The target was a CENP-V/GFA domain-containing protein.

Target sequence: MTRKLTCHCGAIELKVELSDGLNTARRCDCSYCRRRGAIMASVPLGGLTIVKGADHIALYTWGTGVAKHYFCPTCGIYTHHQRRSNPNEYGVNVGALEGVNPSKLGEIPWSDGVNHESDQPNP

Starting antibody Fv: VH: QVQLQQSDAELVKPGASVKISCKASGYTFTNYMMHWVKQKPEQGLEWIGYIDVGKGTTKYNEKFKGKATLTADKSSSTAYMQLNSLTSEDSAVYFCKMNVLDYWGQGTTLTVSS VL: DIVMTQSQKFMSTSLGNRVSVTCKASQNVQGAVAWFQQKPGQSPKTLIYSASSRDSGVPDRFTGSGSGTDFTLTINNVQSEDLAEYFCQQDLDGEATFGGGTKLEIK

The predicted pose of the binder on its target:
Amino acid sequence: MTRKLTCHCGAIELKVELSDGLNTARRCDCSYCRRRGAIMASVPLGGLTIVKGADHIALYTWGTGVAKHYFCPTCGIYTHHQRRSNPNEYGVNVGALEGVNPSKLGEIPWSDGVNHESDQPNP
Amino acid sequence: QVQLQQSDAELVKPGASVKISCKASGYTFTNYMMHWVKQKPEQGLEWIGYIDVGKGTTKYNEKFKGKATLTADKSSSTAYMQLNSLTSEDSAVYFCKMNVLDYWGQGTTLTVSS
Amino acid sequence: DIVMTQSQKFMSTSLGNRVSVTCKASQNVQGAVAWFQQKPGQSPKTLIYSASSRDSGVPDRFTGSGSGTDFTLTINNVQSEDLAEYFCQQDLDGEATFGGGTKLEIK
Repeated sequence: MTRKLTCHCGAIELKVELSDGLNTARRCDCSYCRRRGAIMASVPLGGLTIVKGADHIALYTWGTGVAKHYFCPTCGIYTHHQRRSNPNEYGVNVGALEGVNPSKLGEIPWSDGVNHESDQPNP
Repeated sequence: QVQLQQSDAELVKPGASVKISCKASGYTFTNYMMHWVKQKPEQGLEWIGYIDVGKGTTKYNEKFKGKATLTADKSSSTAYMQLNSLTSEDSAVYFCKMNVLDYWGQGTTLTVSS
Repeated sequence: DIVMTQSQKFMSTSLGNRVSVTCKASQNVQGAVAWFQQKPGQSPKTLIYSASSRDSGVPDRFTGSGSGTDFTLTINNVQSEDLAEYFCQQDLDGEATFGGGTKLEIK
């Protein structure tokens, strides 16, 4: 089943298929992710379609440039990312999924992003 | 021009196994999940499970664990569902499907008859 | 196991009327609900995903509503081509379950 994901202002809308529902939900403590504070869930690469705002969505990269972080430049809401460690999937911001209240998800595991080889900055 | 072409109808005896194929074309096979659904007349739809083709990982409805086995051949862009230890309760139409693109195979009718 | 219940198996209406198909989840599924239409002799197709979002090419006379446990598919201005069976589905945790279906008949 597919899910609707939107930024706050409505300029960006995604249609996504979660790989295993919200069971993949996780937090990352890497430098970028701890500042965003987003809970992410896994989506296969074909499971994400930009329905609205493809020409508007912004990309942030740092270090090696391999990890790609996407957000709405108007309202600042993080939508999805693609990481070096798993280039065959996207992570999507669970808090931007329609009908999901992150406060109702219970305990969300951490994924170590500080020491993960694929998330290290370019020396 | 996404297409999901399923194998032909099967007539089999109880206790046998069958392997239903779903050949995909018109998209990058390894980027998508493939779901399987069972439909019996008058009994509605049952989700069997999926395979994440790129990762090779599967998830099954508890009712179909041990009954169904989902696989994929990346080189031929074909997903498979094997059904084991067939009984008359397995007689149904079986669909492969994609969720995001909303494509369904044409269905494969399985008849299990003594 | 999350059970999806469609309490009405059959509904009958006339052209131009408004009908509502209901679906109840046995536990909170938030907004993780889809609606499917299956016309006689055809494969199902998606009408609604994420409880209220119309899939591509679906007429706007189809609307989805609800959250949590109670969900509704509303068909406004019923047309003859709406003769079909309608199924709800949840997929909150990656294990999908379907409602039993509601057959819509057009007088």

Every structure and every verdict on binding below came from computation, not from measurement.

The first mutant combined H:Val100Tyr with L:Asp93Thr and was predicted to impair binding severely. (H: and L: mark the antibody's heavy and light chains, target residues have no prefix, and each chain is numbered sequentially.) In CDR-H3, H:Val100 had nestled against Thr2, Glu17 and Gly47 while its backbone hydrogen-bonded to Lys15. In CDR-L3, the backbone of L:Asp93 had bonded to Asn23. The mutant could not be placed reliably on the target. Tyrosine may have been too bulky, but either mutation could have been responsible, and the starting design remained the incumbent.

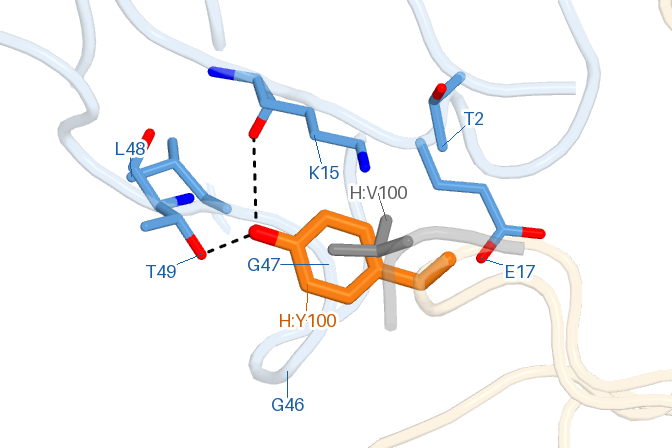
H:Val100Tyr among Thr2, Lys15, Glu17 and Gly46 to Thr49, with the old side chain gray, the new one orange and target residues blue. Throughout, dashed lines are the polar contacts of just the one model drawn; the description keeps to bonds found in a majority of the models.

H:Asn31Asp and H:Lys55His together were predicted to improve binding. In CDR-H1, H:Asn31 had touched Leu45 and shared a backbone hydrogen bond with Gly46, whereas the aspartate only grazed Gly46. In CDR-H2, H:His55 leaned on Leu45, replacing the lysine's salt bridge to Glu89. Nearby, H:Met33 traded Ser19 for Gly46 and Gly47, and H:Tyr50 reached Pro44. Extra packing along this target loop may have outweighed the lost polar contacts, though neither mutation could be credited alone. Both were carried forward.

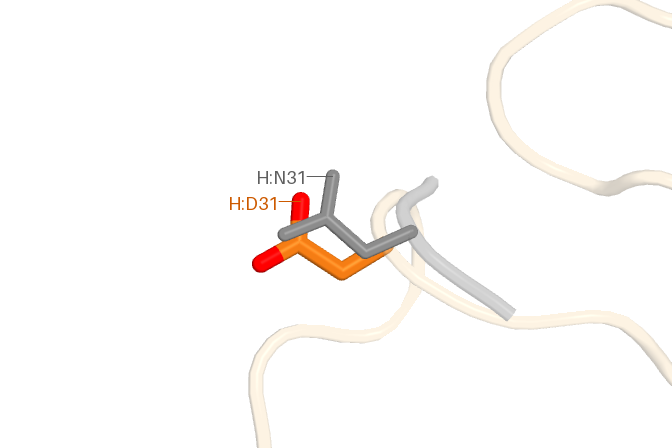
H:Asn31Asp, with the earlier binder overlaid on the mutant's pose and no target residue near enough to draw.

Pairing H:Lys59Ala with H:Val100Gln was predicted to impair binding greatly. H:Lys59 in CDR-H2 had formed a salt bridge with Asp20, and H:Val100 had rested on Lys15 and Thr49. No dependable complex emerged. Alanine cannot pair with a carboxylate, and glutamine swaps a compact hydrophobic group for a flexible polar one, so both were plausible culprits.

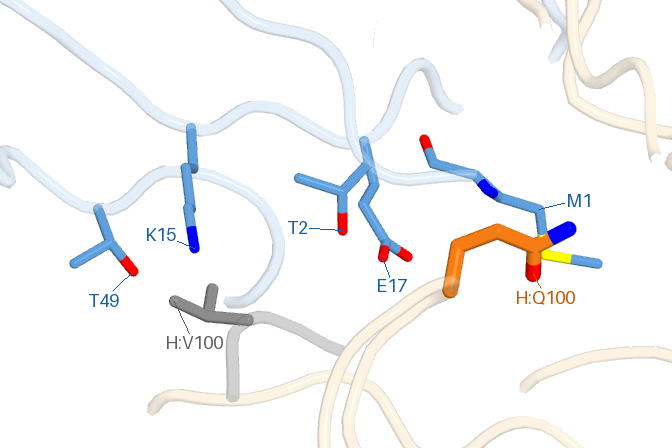
H:Val100Gln overlaid on the earlier design's pose, near Met1, Thr2, Lys15, Glu17 and Thr49.

Next came H:His35Asn with H:Asn99Tyr, which were predicted to impair binding sharply. H:His35 had touched Met1 and hydrogen-bonded to Glu17, while H:Asn99 had lain against Glu17 and bonded to Thr2 and the Gly46 backbone. The mutant's position on the target was uncertain. Shortening one side chain and enlarging the other may have disrupted the polar fit around Glu17.

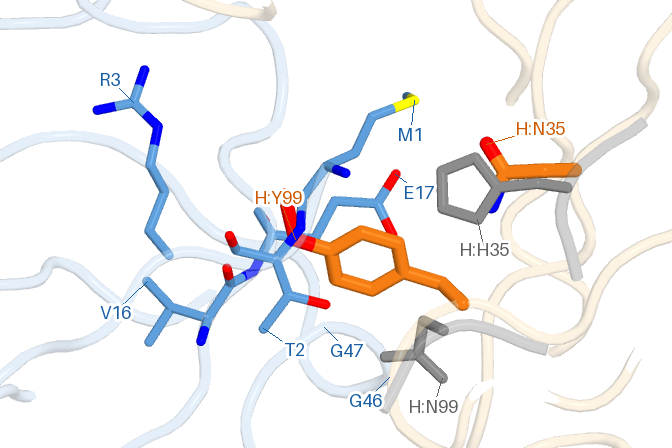
H:Asn99Tyr and H:His35Asn beside Met1 to Arg3, Val16, Glu17, Gly46 and Gly47.

The light-chain pair L:Tyr49Trp and L:Leu92Ile was predicted to impair binding by a wide margin. The framework residue L:Tyr49 had spread across Thr2, Arg3, Lys4 and Lys15, and L:Leu92 in CDR-L3 had met Leu22 through packing and a backbone hydrogen bond. A larger ring, or a branch closer to the backbone, might have spoiled these fits, but there was no trustworthy model of the complex to check.

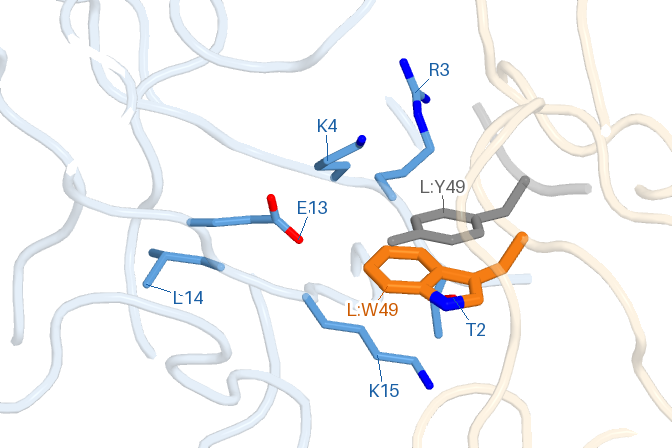
L:Tyr49Trp next to Thr2 to Lys4 and Glu13 to Lys15.

A triple mutant, H:Met33Lys, H:Val100Tyr and L:Gln30Ile, was predicted to impair binding heavily. H:Met33 had covered Glu17, Pro44, Gly46 and Gly47, and H:Val100 had touched Lys15 and Thr49. In CDR-L1, L:Gln30 had contacted the target's own Val100 and bonded to the Asn101 backbone. No convincing arrangement replaced these contacts. Burying a lysine can be costly and isoleucine has no polar side-chain atoms, so the tyrosine was not the only suspect.

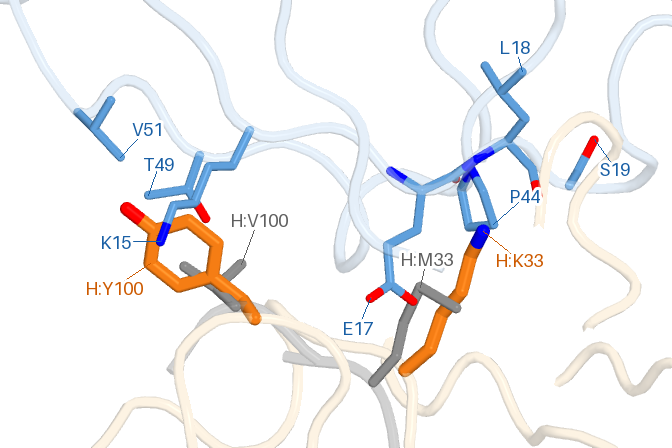
H:Val100Tyr and H:Met33Lys superimposed on the earlier design's pose, with Lys15, Glu17, Ser19, Pro44 and Thr49.

On its own, L:Asp91Tyr was predicted to impair binding drastically. This CDR-L3 aspartate had hydrogen-bonded to the Met1 backbone and formed a salt bridge with Arg3. With tyrosine there, the antibody found no well-defined placement, suggesting that the target's N-terminus suited a small acidic partner much better than a large neutral ring.

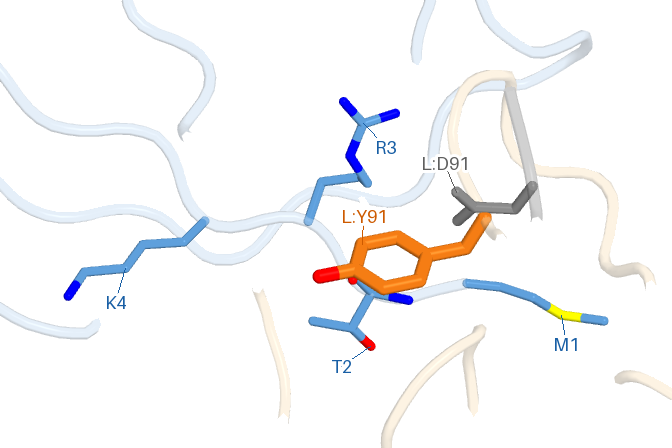
L:Asp91Tyr set onto the earlier design's pose, alongside Met1 to Lys4.

The single mutation H:Val100His was predicted to improve binding. Where valine had touched Lys15 and Thr49, histidine fitted against Lys15, Val16, Glu17, Gly47 and Leu48. It also hydrogen-bonded to Thr49 and, through its backbone, to Lys15 and Glu17. The antibody shifted, bringing H:Asp31 onto Leu45 and Gly46 and H:Tyr32 onto Gly46, while H:Met33 left Gly46 and Gly47.

A compact polar ring probably suited this spot between the target's strands, offering more surface than valine, less bulk than tyrosine and more rigidity than glutamine, although those last two had appeared only alongside other mutations. This mutant became the incumbent.

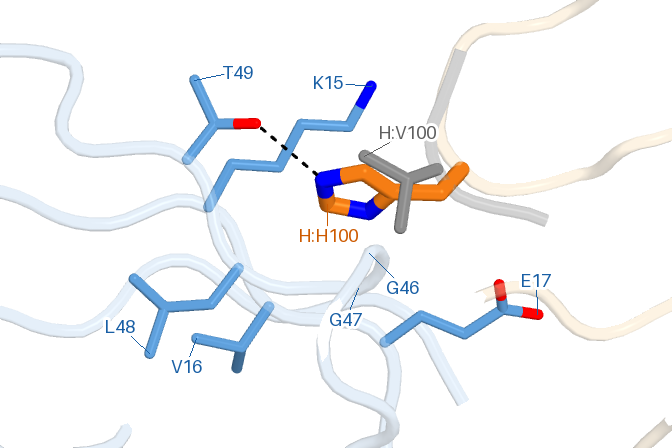
H:Val100His with Lys15 to Glu17 and Gly46 to Thr49, the earlier binder overlaid on the mutant's pose.

H:Lys59Tyr, also tried alone, was predicted to impair binding severely. The lysine had lain against Asp20 and paired with its charge, and the mutant yielded no reliable complex. Together with the earlier alanine mutant, this pointed to a need for positive charge opposite Asp20, which neither replacement could supply.

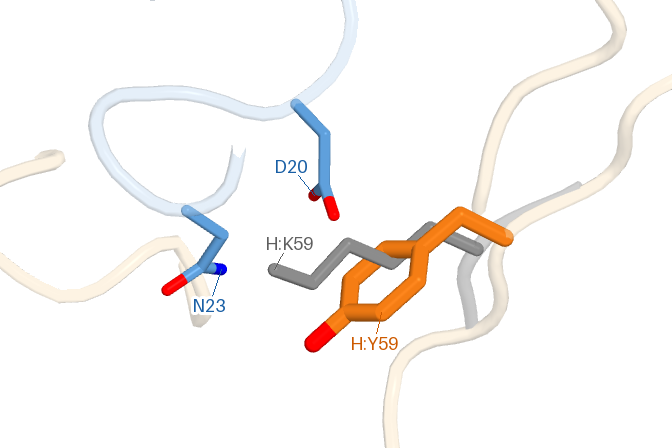
H:Lys59Tyr placed on the earlier design's pose, near Asp20 and Asn23.

Combining L:Ala32Leu with L:Asp93Asn was predicted to impair binding greatly. L:Ala32 in CDR-L1 had only brushed Arg3, whereas leucine pressed against Arg3, Leu22 and the target's Val100. L:Asn93 turned a glancing contact with Asn23 into packing and a backbone hydrogen bond. Elsewhere, L:Ser50 lost its packing against Arg3 and Lys4, and H:Asn99 lost its bond to Thr2, but new contacts formed with Met1. The contacts did not explain so large a setback.

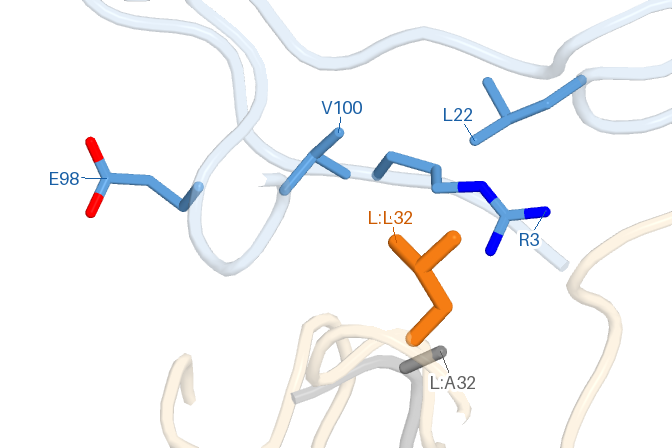
L:Ala32Leu among the target's Arg3, Leu22, Glu98 and Val100.

The mutations H:Asp31Gln and L:Asp91Trp were predicted to impair binding sharply. H:Asp31 had engaged Leu45 and the Gly46 backbone, while L:Asp91 had sat against Met1 and bonded to the Thr2 backbone. The mutant had no clear binding geometry. The result echoed L:Asp91Tyr, making tryptophan the likelier cause without clearing glutamine.

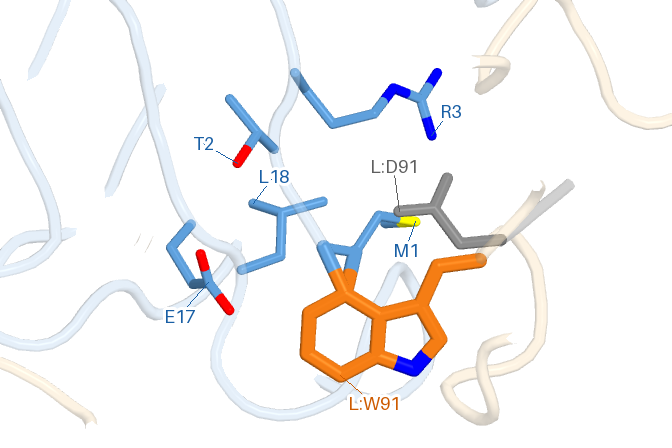
L:Asp91Trp beside Met1 to Arg3, Glu17 and Leu18.

Introduced together, H:Asp52Glu, H:His55Lys and L:Ser50Gln were predicted to improve binding. In CDR-H2, H:Asp52 had scarcely reached Ser19, but the longer glutamate hydrogen-bonded to it and touched Pro44. H:His55 had been only skimming Asn88 and Glu89, and the return to lysine restored the Glu89 salt bridge. In CDR-L2, L:Gln50 kept serine's contact with Arg3 and its bond to the Lys4 backbone, while extending to Glu98 and bonding to that backbone too. Longer polar side chains seemed to bridge gaps, though their separate contributions were unknown. All three entered the incumbent.

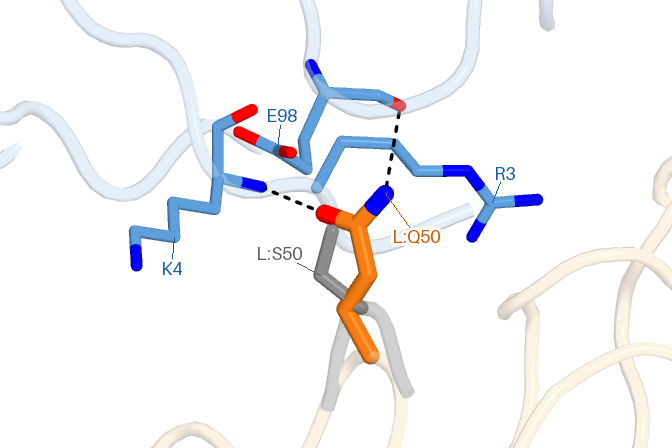
L:Ser50Gln with Arg3, Lys4 and Glu98.

H:Asp31Asn plus H:Met33His was predicted to impair binding heavily. Asparagine preserved the aspartate's contacts with Leu45 and Gly46. Histidine retained methionine's contacts with Ser19 and Pro44 but lost Glu17. That hinted that a flexible, nonpolar chain fitted this surface better than a rigid ring, although removing the charge of H:Asp31 could also have mattered.

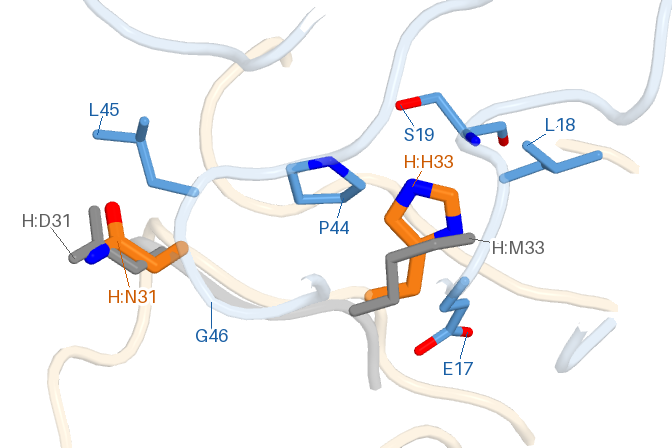
H:Met33His and H:Asp31Asn facing Glu17 to Ser19 and Pro44 to Gly46.

Together, L:Tyr49Glu and L:Gly94His were predicted to impair binding by a large margin. Glutamate replaced tyrosine's packing across Thr2, Lys4 and Lys15 with a hydrogen bond to Thr2 and a salt bridge to Lys15. Meanwhile, L:Asp55 lost its own bridge to Lys15, and L:Gln50 exchanged its bonds to Lys4 and Glu98 for one to Thr2. L:Gly94 had grazed Met1, but histidine made no lasting contact. The new charge pair may simply have displaced an existing one at the cost of an aromatic surface.

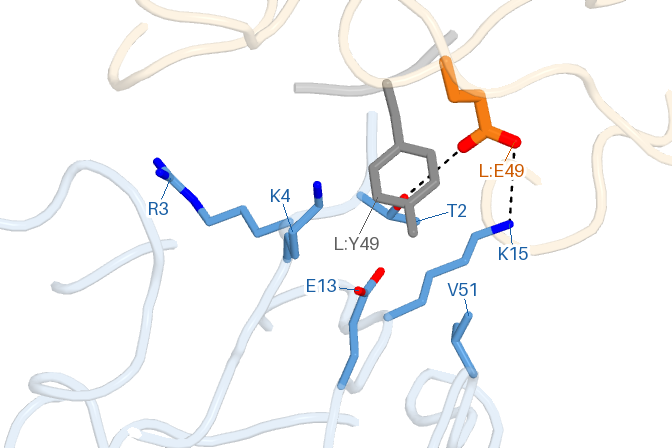
L:Tyr49Glu near Thr2 to Lys4, Glu13, Lys15 and Val51.

The combination of H:Asp31Arg, H:Tyr32Arg and H:Leu101Gln was predicted to impair binding severely. H:Arg31 kept the contacts with Leu45 and Gly46, and H:Arg32 stayed against Gly46 while adding a bond to its backbone. H:Gln101 lost leucine's faint touch on Thr49, and H:Asn99 no longer packed against Glu17. These modest changes did not account for the result, though adjacent positive charges may have been unfavorable.

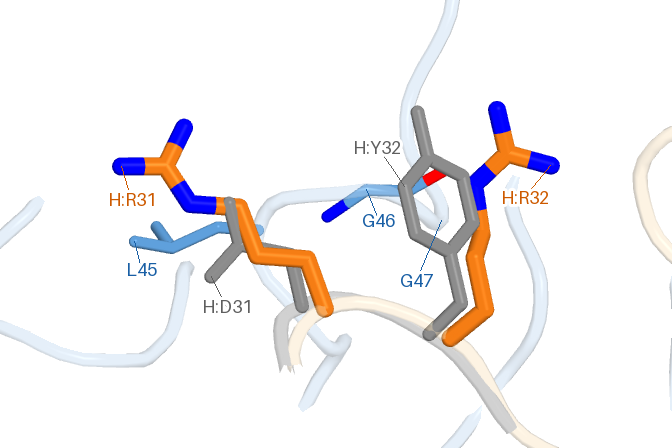
H:Asp31Arg and H:Tyr32Arg beside Leu45, Gly46 and Gly47.

The best design overall carried H:Asn31Asp, H:Asp52Glu, H:Val100His and L:Ser50Gln, with H:Lys55 back as it began. Together, these mutations were predicted to improve binding greatly over the start, and the interface was modelled with confidence.

Final design: VH: QVQLQQSDAELVKPGASVKISCKASGYTFTDYMMHWVKQKPEQGLEWIGYIEVGKGTTKYNEKFKGKATLTADKSSSTAYMQLNSLTSEDSAVYFCKMNHLDYWGQGTTLTVSS VL: DIVMTQSQKFMSTSLGNRVSVTCKASQNVQGAVAWFQQKPGQSPKTLIYQASSRDSGVPDRFTGSGSGTDFTLTINNVQSEDLAEYFCQQDLDGEATFGGGTKLEIK

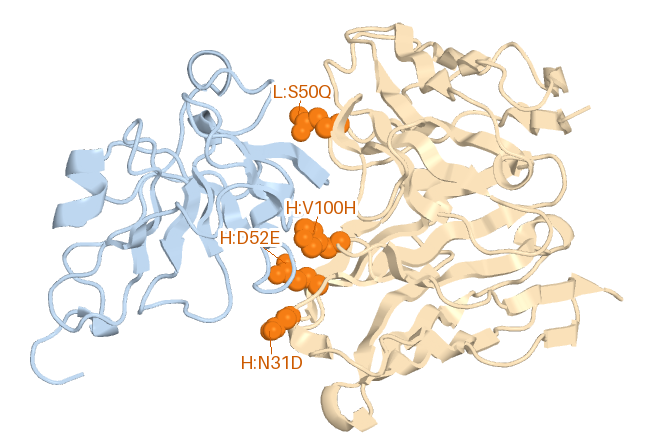
The whole final complex, with the target pale blue, the binder pale orange and side chains that differ from the start as orange spheres.

For this target, the predictions favored a compact polar ring at the center, with H:His100 lying between Lys15 to Glu17 and Gly47 to Thr49. Around Glu17, they favored keeping flexible, nonpolar H:Met33 and the hydrogen bonds of H:His35 and H:Asn99. The target's N-terminal stretch was best served by small, acidic L:Asp91, aromatic L:Tyr49 and the long amide of L:Gln50. Complementary charges completed the modelled interface, with H:Lys59 opposite Asp20, H:Lys55 opposite Glu89 and L:Asp55 opposite Lys15, while H:Glu52 reached Ser19 and H:Asp31 and H:Tyr32 lined the Gly46 loop.

The clearest things to avoid were large aromatics in place of L:Asp91 or H:Lys59. Less directly, since those mutations came in combinations, the predictions disfavored tyrosine at heavy-chain positions 99 and 100, arginines at 31 and 32, and the replacements tried for H:Met33 and L:Tyr49. Extra contacts alone did not ensure better predicted binding, and the favored side chains matched the local space and polarity while leaving the main anchors in place.